Target, a Rieske domain-containing protein from Alphaproteobacteria: MEERKEMTWKLIEGADNVLENDMKEFEVDGVGILIARNATGYFAYPALCPHMEAQLAFGTCDGKLITCMQHLWQWDMETGDPVGMAEEPIKTYRTKHENGQVYIWFEEELKYAYMEE

Starting binder, a nanobody: DVQLQASGGGSVQAGGSLRLSCVASQNIFSTYISGWYRQVPGSQRERVALIFKDMTNYAGSVEGRFTISRDNAKNSIYLQMNNLKPEDSAVYYCRAEGSPDYWGQGTQVTVSS

Co-folded model of the target and the binder:
């Protein structure tokens, strides 16, 4: 039980190389994690779109919005709030950037309803 | 161990066209999100176009002017660039999003007014 708290901050090797206004999928403990970057820092999300099984890394990050290219749903990059046509928020993992490395707070995969069936 | 070789850059006047090619030493473009990035000196690389399966995605600044394509039999991706503008001048890099990423060496595109 105590080991779980000690392992909640996970280093994502290579995430510090994500370009500004871009994003890339990484794997943490077998789970797909999207890392996106803007001028203010790094942000983390489940790798798949809140709407349906689509890789968000194929979409766009413009420094303010994340856009899924499947149905063009958008979210505020920093808050996860839906924008325009999106009908539910994008879930977020807490991040930190220390000594040039990017970490996420990871206890378990954040899942959307469609993923649990 | 996979090598990507970008080519096709050059100098053209505004309004001109160029076609970039990127050949991989192995068949990787059918597996990974792949595409083209560009870099102006003093800035970081920026995404230009992606291809994955039968889908494409373009930066707004190039949409309608640039076309990405893939030929899996030749282990290649291409970027057709039409109506080039001086602001398109950059080194263009091909990429496949592996772990780690595969990057080409770059090919220079220079567009004069």
């Amino acid at each position: 039980m105590e080991e779980r708290k000690e392992m909640t901050w996970k280093l994502i090797e290579g995430a510090d190389n994500v370009l500004e206004n871009d994003m890339k999928e990484f794997e943490v403990d077998g789970v797909g994690i999207l890392i996106a970057r803007n001028a203010t820092g790094y942000f983390a999300y489940p790798a798949l779109c809140p709407h349906m099984e689509a890789q968000l890394a194929f979409g766009t990050c413009d420094g303010k919005l994340i856009t899924c290219m499947q149905h063009l749903w958008q979210w505020d990059m920093e808050t996860g709030d839906p924008v325009g046509m999106a009908e539910e928020p994008i879930k977020t993992y807490r991040t930190k950037h220390e000594n040039g490395q990017v970490y996420i707070w990871f206890e378990e995969e954040l899942k959307y309803a469609y993923m649990e069936e | 161990d996979v090598q990507l070789q970008a080519s096709g850059g050059g100098s053209v006047q505004a309004g001109g066209s160029l076609r970039l090619s990127c050949v991989a030493s192995q068949n990787i473009f059918s597996t990974y999100i792949s595409g083209w990035y560009r870099q102006v000196p003093g800035s970081q690389r920026e995404r230009v176009a992606l291809i994955f399966k039968d889908m494409t995605n373009y930066a707004g600044s190039v949409e309608g002017r640039f076309t990405i394509s893939r030929d899996n039999a030749k282990n290649s991706i291409y970027l057709q660039m039409n109506n080039l503008k001086p602001e398109d001048s950059a080194v263009y890099y091909c990429r496949a999003e592996g772990s780690p990423d595969y990057w080409g060496q770059g090919t220079q595109v220079t567009v004069s007014s």

Residues are numbered sequentially along each chain as shown, not by an antibody numbering scheme. Rieske domains typically hold an iron-sulfur cluster.

The modelled site on the target has two main parts. One is a water-repelling patch around A57 and F58, flanked by Q55, G59, T60 and M69. The other is a more polar strip running from L19 and E20 through D22 to K24. In the starting design, the binder's I33, L50, F52, M55 and N57 gather around F58. Its R95 forms a salt bridge with target D22, its D101 forms one with target K24, and the backbone of its G98 hydrogen-bonds to K24. Framework residues Y37, Q44 and R47 add contacts at the edges.

No binding measurement enters into what follows: the structures and the effects are all computed. Each mutant is compared with the best design so far, which at first is the starting design.

## Trial 1: L50→M

Would the L50→M mutant be a stronger or a weaker candidate for binding the target?

Prediction: Neither; it seems equivalent, and the best design so far stays as it is. L50, in CDR2, rests against target F58, while M50 only grazes it. Nearby, binder R47 gains contact with D22 and a hydrogen bond to the backbone of A57, but binder N57 loses its bond to the backbone of G59. These small gains and losses may roughly cancel.

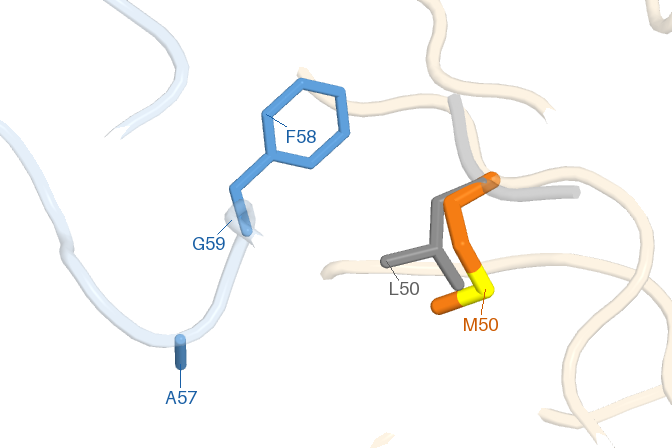
L50→M near target residues A57, F58 and G59, with the old side chain in gray, the new one in orange and the target in blue. Throughout, dashed lines are the polar contacts of just the one model drawn; the text follows the consensus of the predictions, so the two can differ.

## Trial 2: P100→I

Summarise the binding consequence of the P100→I mutant for the target.

Prediction: Reduced binding, so the mutation is not kept. P100, in CDR3, has only slight contact with target K24, and the model cannot place the mutant reliably enough to show what I100 touches. Proline stiffens the backbone and isoleucine does not, so a less settled loop may be the cause.

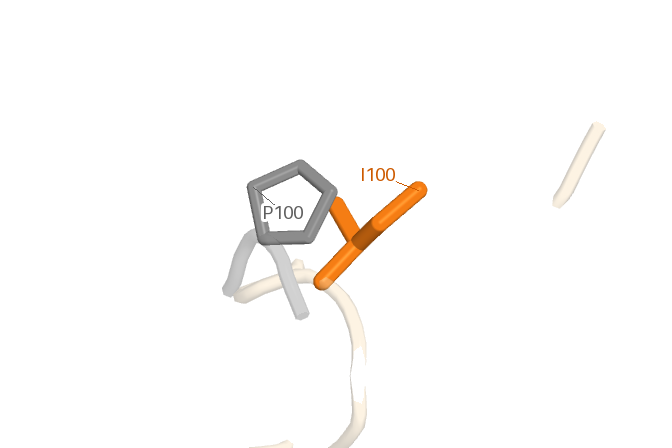
P100→I laid onto the earlier design's pose, with no target residue close enough to be drawn.

## Trial 3: R95→Y

How does R95→Y affect this binder compared with the best design so far?

Prediction: It probably underperforms the reference, which stays in place. R95, in CDR3, forms a salt bridge with target D22, although the like charge of K24 is close by. Tyrosine carries no positive charge to offer D22, which probably accounts for the drop. The mutant's own contacts are too uncertain to describe.

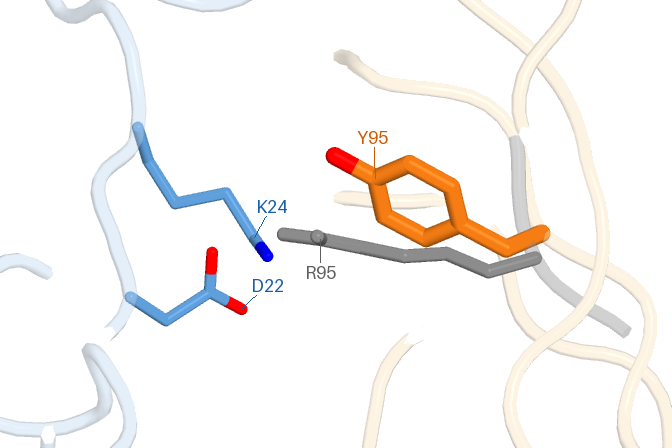
R95→Y beside target residues D22 and K24.

## Trial 4: R95→A

Is R95→A a favourable change for binding the target?

Prediction: No, unfavourable, and the arginine stays. The same salt bridge to target D22 is at stake. Alanine is small and uncharged, so it can neither replace that bridge nor reach as far as arginine. Removing the like charge near K24 does not appear to compensate. Again, the modelled pose is too unsure to show new contacts.

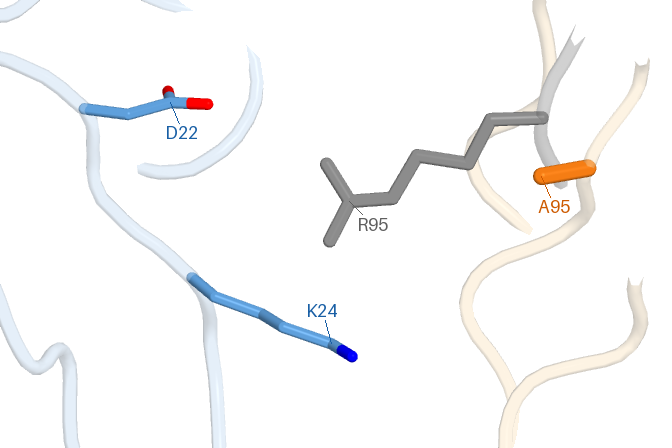
R95→A beside target residues D22 and K24.

## Trial 5: L50→T

Would the L50→T mutant be a stronger or a weaker candidate for binding the target?

Prediction: Stronger, it seems, and T50 is carried forward. The contacts do not explain why. L50 rests against target F58, whereas T50 hardly meets it. Two hydrogen bonds also disappear from the model: binder Y37 to D22, and binder R47 to the backbone of G59. What can be said is that close packing by residue 50 seems dispensable.

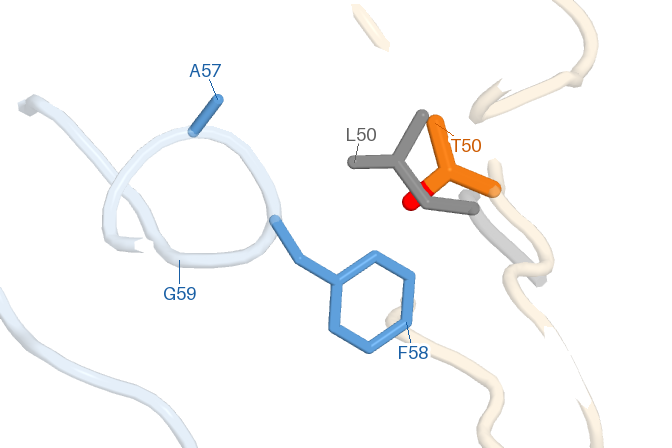
L50→T near target residues A57, F58 and G59.

## Trial 6: R95→N

Summarise the binding consequence of the R95→N mutant for the target.

Prediction: Strongly reduced binding, so R95 remains. Asparagine is polar but uncharged, and polarity alone is probably no substitute for the positive charge that pairs with target D22. Why this mutant falls further than the tyrosine and alanine versions is unclear, since its pose is not dependable.

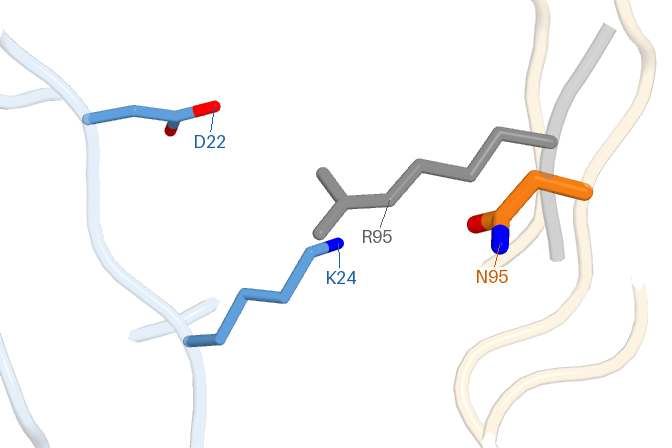
R95→N beside target residues D22 and K24.

## Trial 7: T56→L/D101→E

How does T56→L/D101→E affect this binder compared with the best design so far?

Prediction: It probably underperforms the reference by a wide margin, and neither mutation is kept. T56, in CDR2, lightly touches target F58; D101, in CDR3, forms a salt bridge with target K24. Glutamate keeps the negative charge but is longer, while leucine replaces a polar side chain with a greasy one. Either change could be at fault, and with no trustworthy pose the pair cannot be untangled.

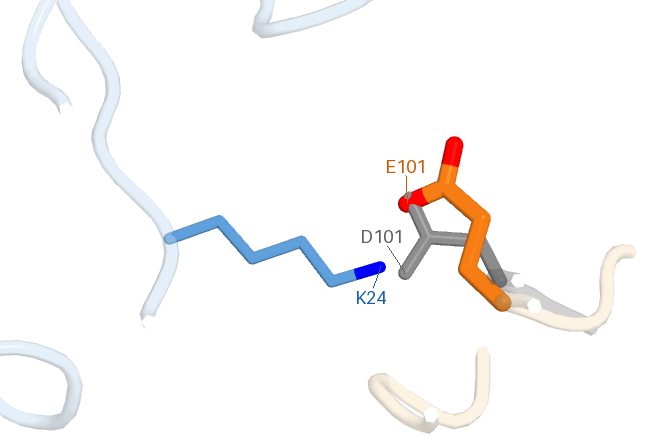
D101→E laid onto the earlier design's pose, near target K24.

## Trial 8: I51→V/G98→A

Is I51→V/G98→A a favourable change for binding the target?

Prediction: Yes, favourable, and both mutations are carried forward. The contacts hardly move: V51, like I51, only brushes target F58, and the backbone of residue 98 still hydrogen-bonds to target K24. Both changes are small in size, which may be why the interface tolerates them. The source of the gain is not visible, and neither mutation can be credited separately.

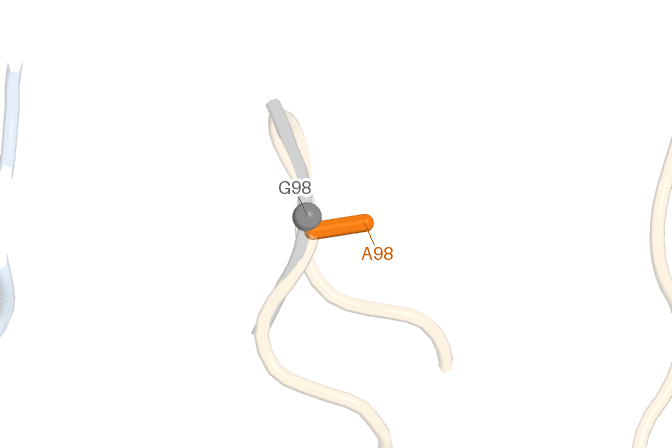
G98→A, with no target residue close enough to be drawn.

## Trial 9: T56→I

Would the T56→I mutant be a stronger or a weaker candidate for binding the target?

Prediction: Weaker, it seems, so T56 stays. In the best design so far, T56 lightly touches target F58 and M69; I56 keeps only the light touch on F58. Isoleucine gives up threonine's polar group, which may suit this position poorly, though such slight contacts make that a tentative reading.

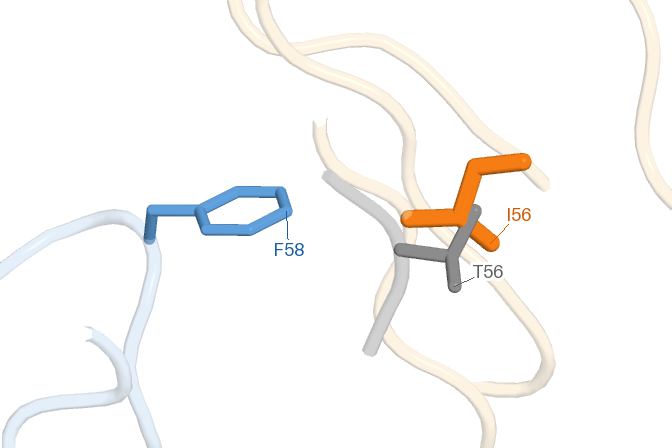
T56→I near target F58.

## Trial 10: F52→L/D101→N

Summarise the binding consequence of the F52→L/D101→N mutant for the target.

Prediction: Strongly reduced binding; both original residues stay. F52, in CDR2, packs against target Q55 and F58, and D101 holds its salt bridge with target K24. Asparagine removes the negative charge facing K24, a likely part of the loss. Leucine also removes an aromatic ring, however, and the two effects cannot be separated.

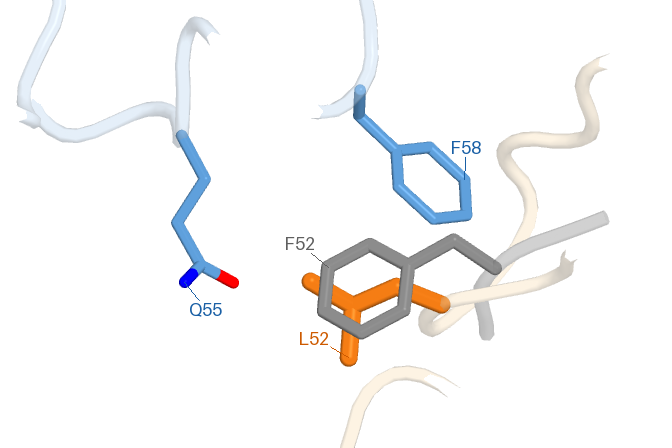
F52→L near target residues Q55 and F58.

## Trial 11: N57→T

How does N57→T affect this binder compared with the best design so far?

Prediction: It probably underperforms the reference by a wide margin, and N57 is retained. The N57 side chain, in CDR2, hydrogen-bonds to the backbone of target F58 and G59 while packing against F58 and M69. T57 still packs against M69 and adds T60, but both hydrogen bonds go, as does binder F52's contact with Q55. Threonine lacks asparagine's amide group, which probably matters here.

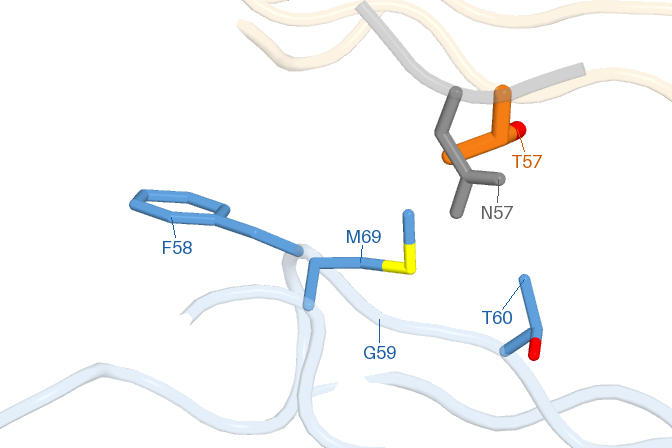
N57→T near target residues F58, G59, T60 and M69.

## Trial 12: N57→S

Is N57→S a favourable change for binding the target?

Prediction: No, clearly unfavourable, and N57 stays once more. Serine is polar, but it is smaller than asparagine and also lacks the amide group. It therefore probably cannot take over the paired hydrogen bonds to the backbone of target F58 and G59. The model gives no firm view of what S57 does instead.

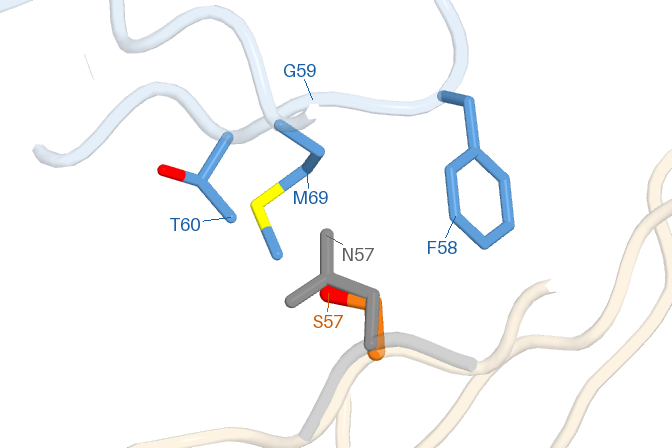
N57→S near target residues F58, G59, T60 and M69.

## Trial 13: I33→F

Would the I33→F mutant be a stronger or a weaker candidate for binding the target?

Prediction: Much weaker, it seems, so I33 is kept. I33, in CDR1, packs against target A57 and F58. Phenylalanine is also water-repelling but bulkier, so a lack of room is a plausible reason. The uncertain pose cannot confirm it.

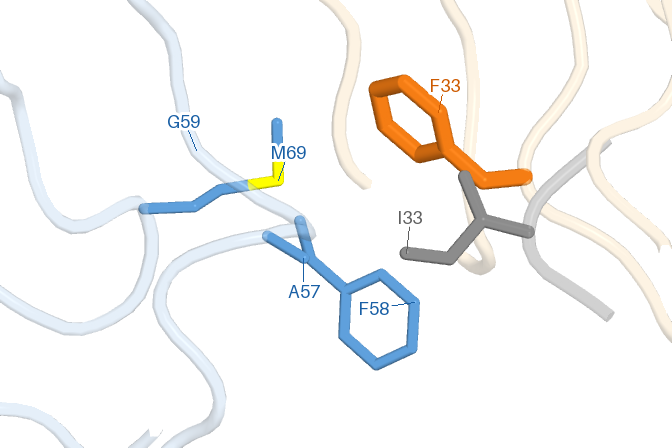
I33→F near target residues A57, F58, G59 and M69.

## Trial 14: F52→N

Summarise the binding consequence of the F52→N mutant for the target.

Prediction: Enhanced binding, and N52 is carried forward. F52 packs against target Q55 and F58. N52 keeps the contact with F58 and gains a hydrogen bond to Q55, while binder W103 now packs against target L19. A polar side chain probably suits polar Q55 better than an aromatic ring does.

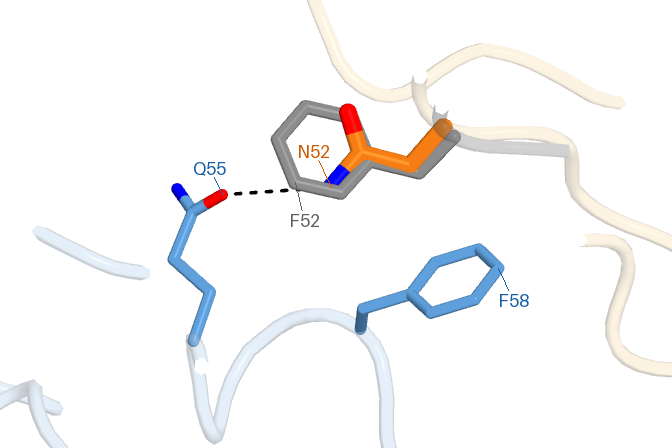
F52→N near target residues Q55 and F58.

## Trial 15: M55→F

How does M55→F affect this binder compared with the best design so far?

Prediction: It probably underperforms the reference, which is left unchanged. Residue 55, in CDR2, packs against target F58 either way. With F55, though, binder N52 loses its hydrogen bond to target Q55, while binder I33 gains contact with Q55. The bulkier aromatic ring may disturb its neighbours more than it helps.

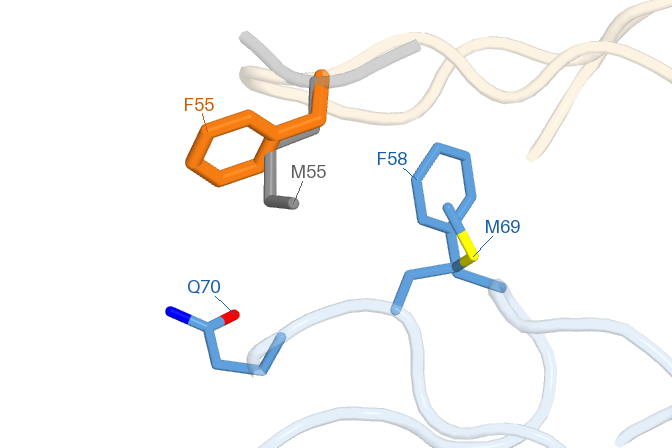
M55→F near target residues F58, M69 and Q70.

## Trial 16: P100→T

Is P100→T a favourable change for binding the target?

Prediction: No, unfavourable, and P100 stays. Both proline and threonine make only slight contact with target K24, so the contacts do not explain the drop. As with isoleucine at this position, the loss of proline's stiffness is a possible reason.

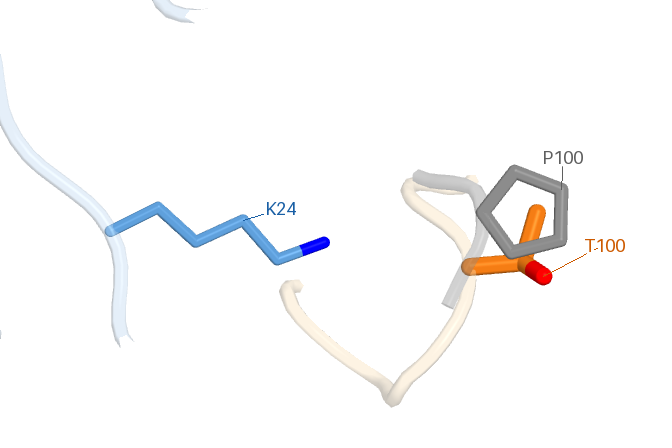
P100→T near target K24.

## The resulting design

The overall best is the design from trial 14, which carries L50→T, I51→V, G98→A and F52→N. It is predicted to be a far better candidate than the starting design, though its modelled interface earns only moderate confidence.

Final design: DVQLQASGGGSVQAGGSLRLSCVASQNIFSTYISGWYRQVPGSQRERVATVNKDMTNYAGSVEGRFTISRDNAKNSIYLQMNNLKPEDSAVYYCRAEASPDYWGQGTQVTVSS

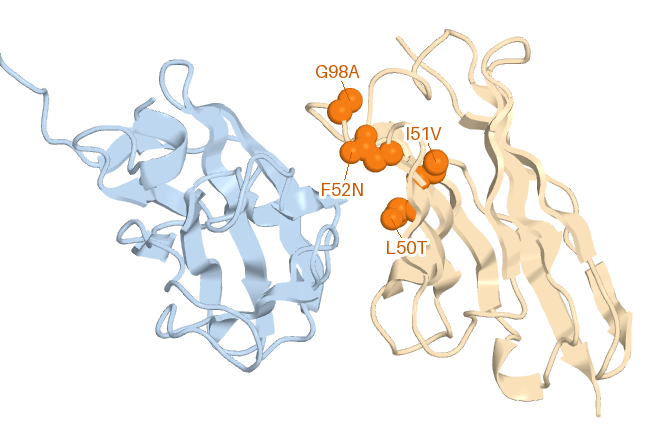
The whole final complex, with the target in pale blue, the binder in pale orange and the side chains that differ from the start as orange spheres.

## What this target wants from a binder

The predictions favor a binder that matches both parts of the site. At D22, they favor a positive charge: tyrosine, alanine and asparagine all do worse than R95. At K24, a negative charge at residue 101 looks valuable, but D101 is only ever changed alongside another residue, so that lesson stays provisional.

Around F58, side chains need to fit as well as repel water. I33 and M55 both do better than the larger phenylalanine. N57 seems especially important, since its side chain bonds to the backbone of F58 and G59, and neither threonine nor serine replaces it. Next to Q55, asparagine at position 52 is favored over phenylalanine; leucine there is tested only together with a change at D101.

Position 50 is more forgiving: methionine matches leucine, and threonine improves on it despite touching F58 less. Threonine is favored over isoleucine at position 56, and proline over isoleucine or threonine at position 100, though their slight contacts leave the reasons open. V51 and A98 help as a pair, with the credit unassigned.

What to avoid, then, is losing the charge at R95, trading N57 for a shorter polar residue, or forcing extra bulk against F58. Counting contacts alone is also a poor guide, as L50→T shows.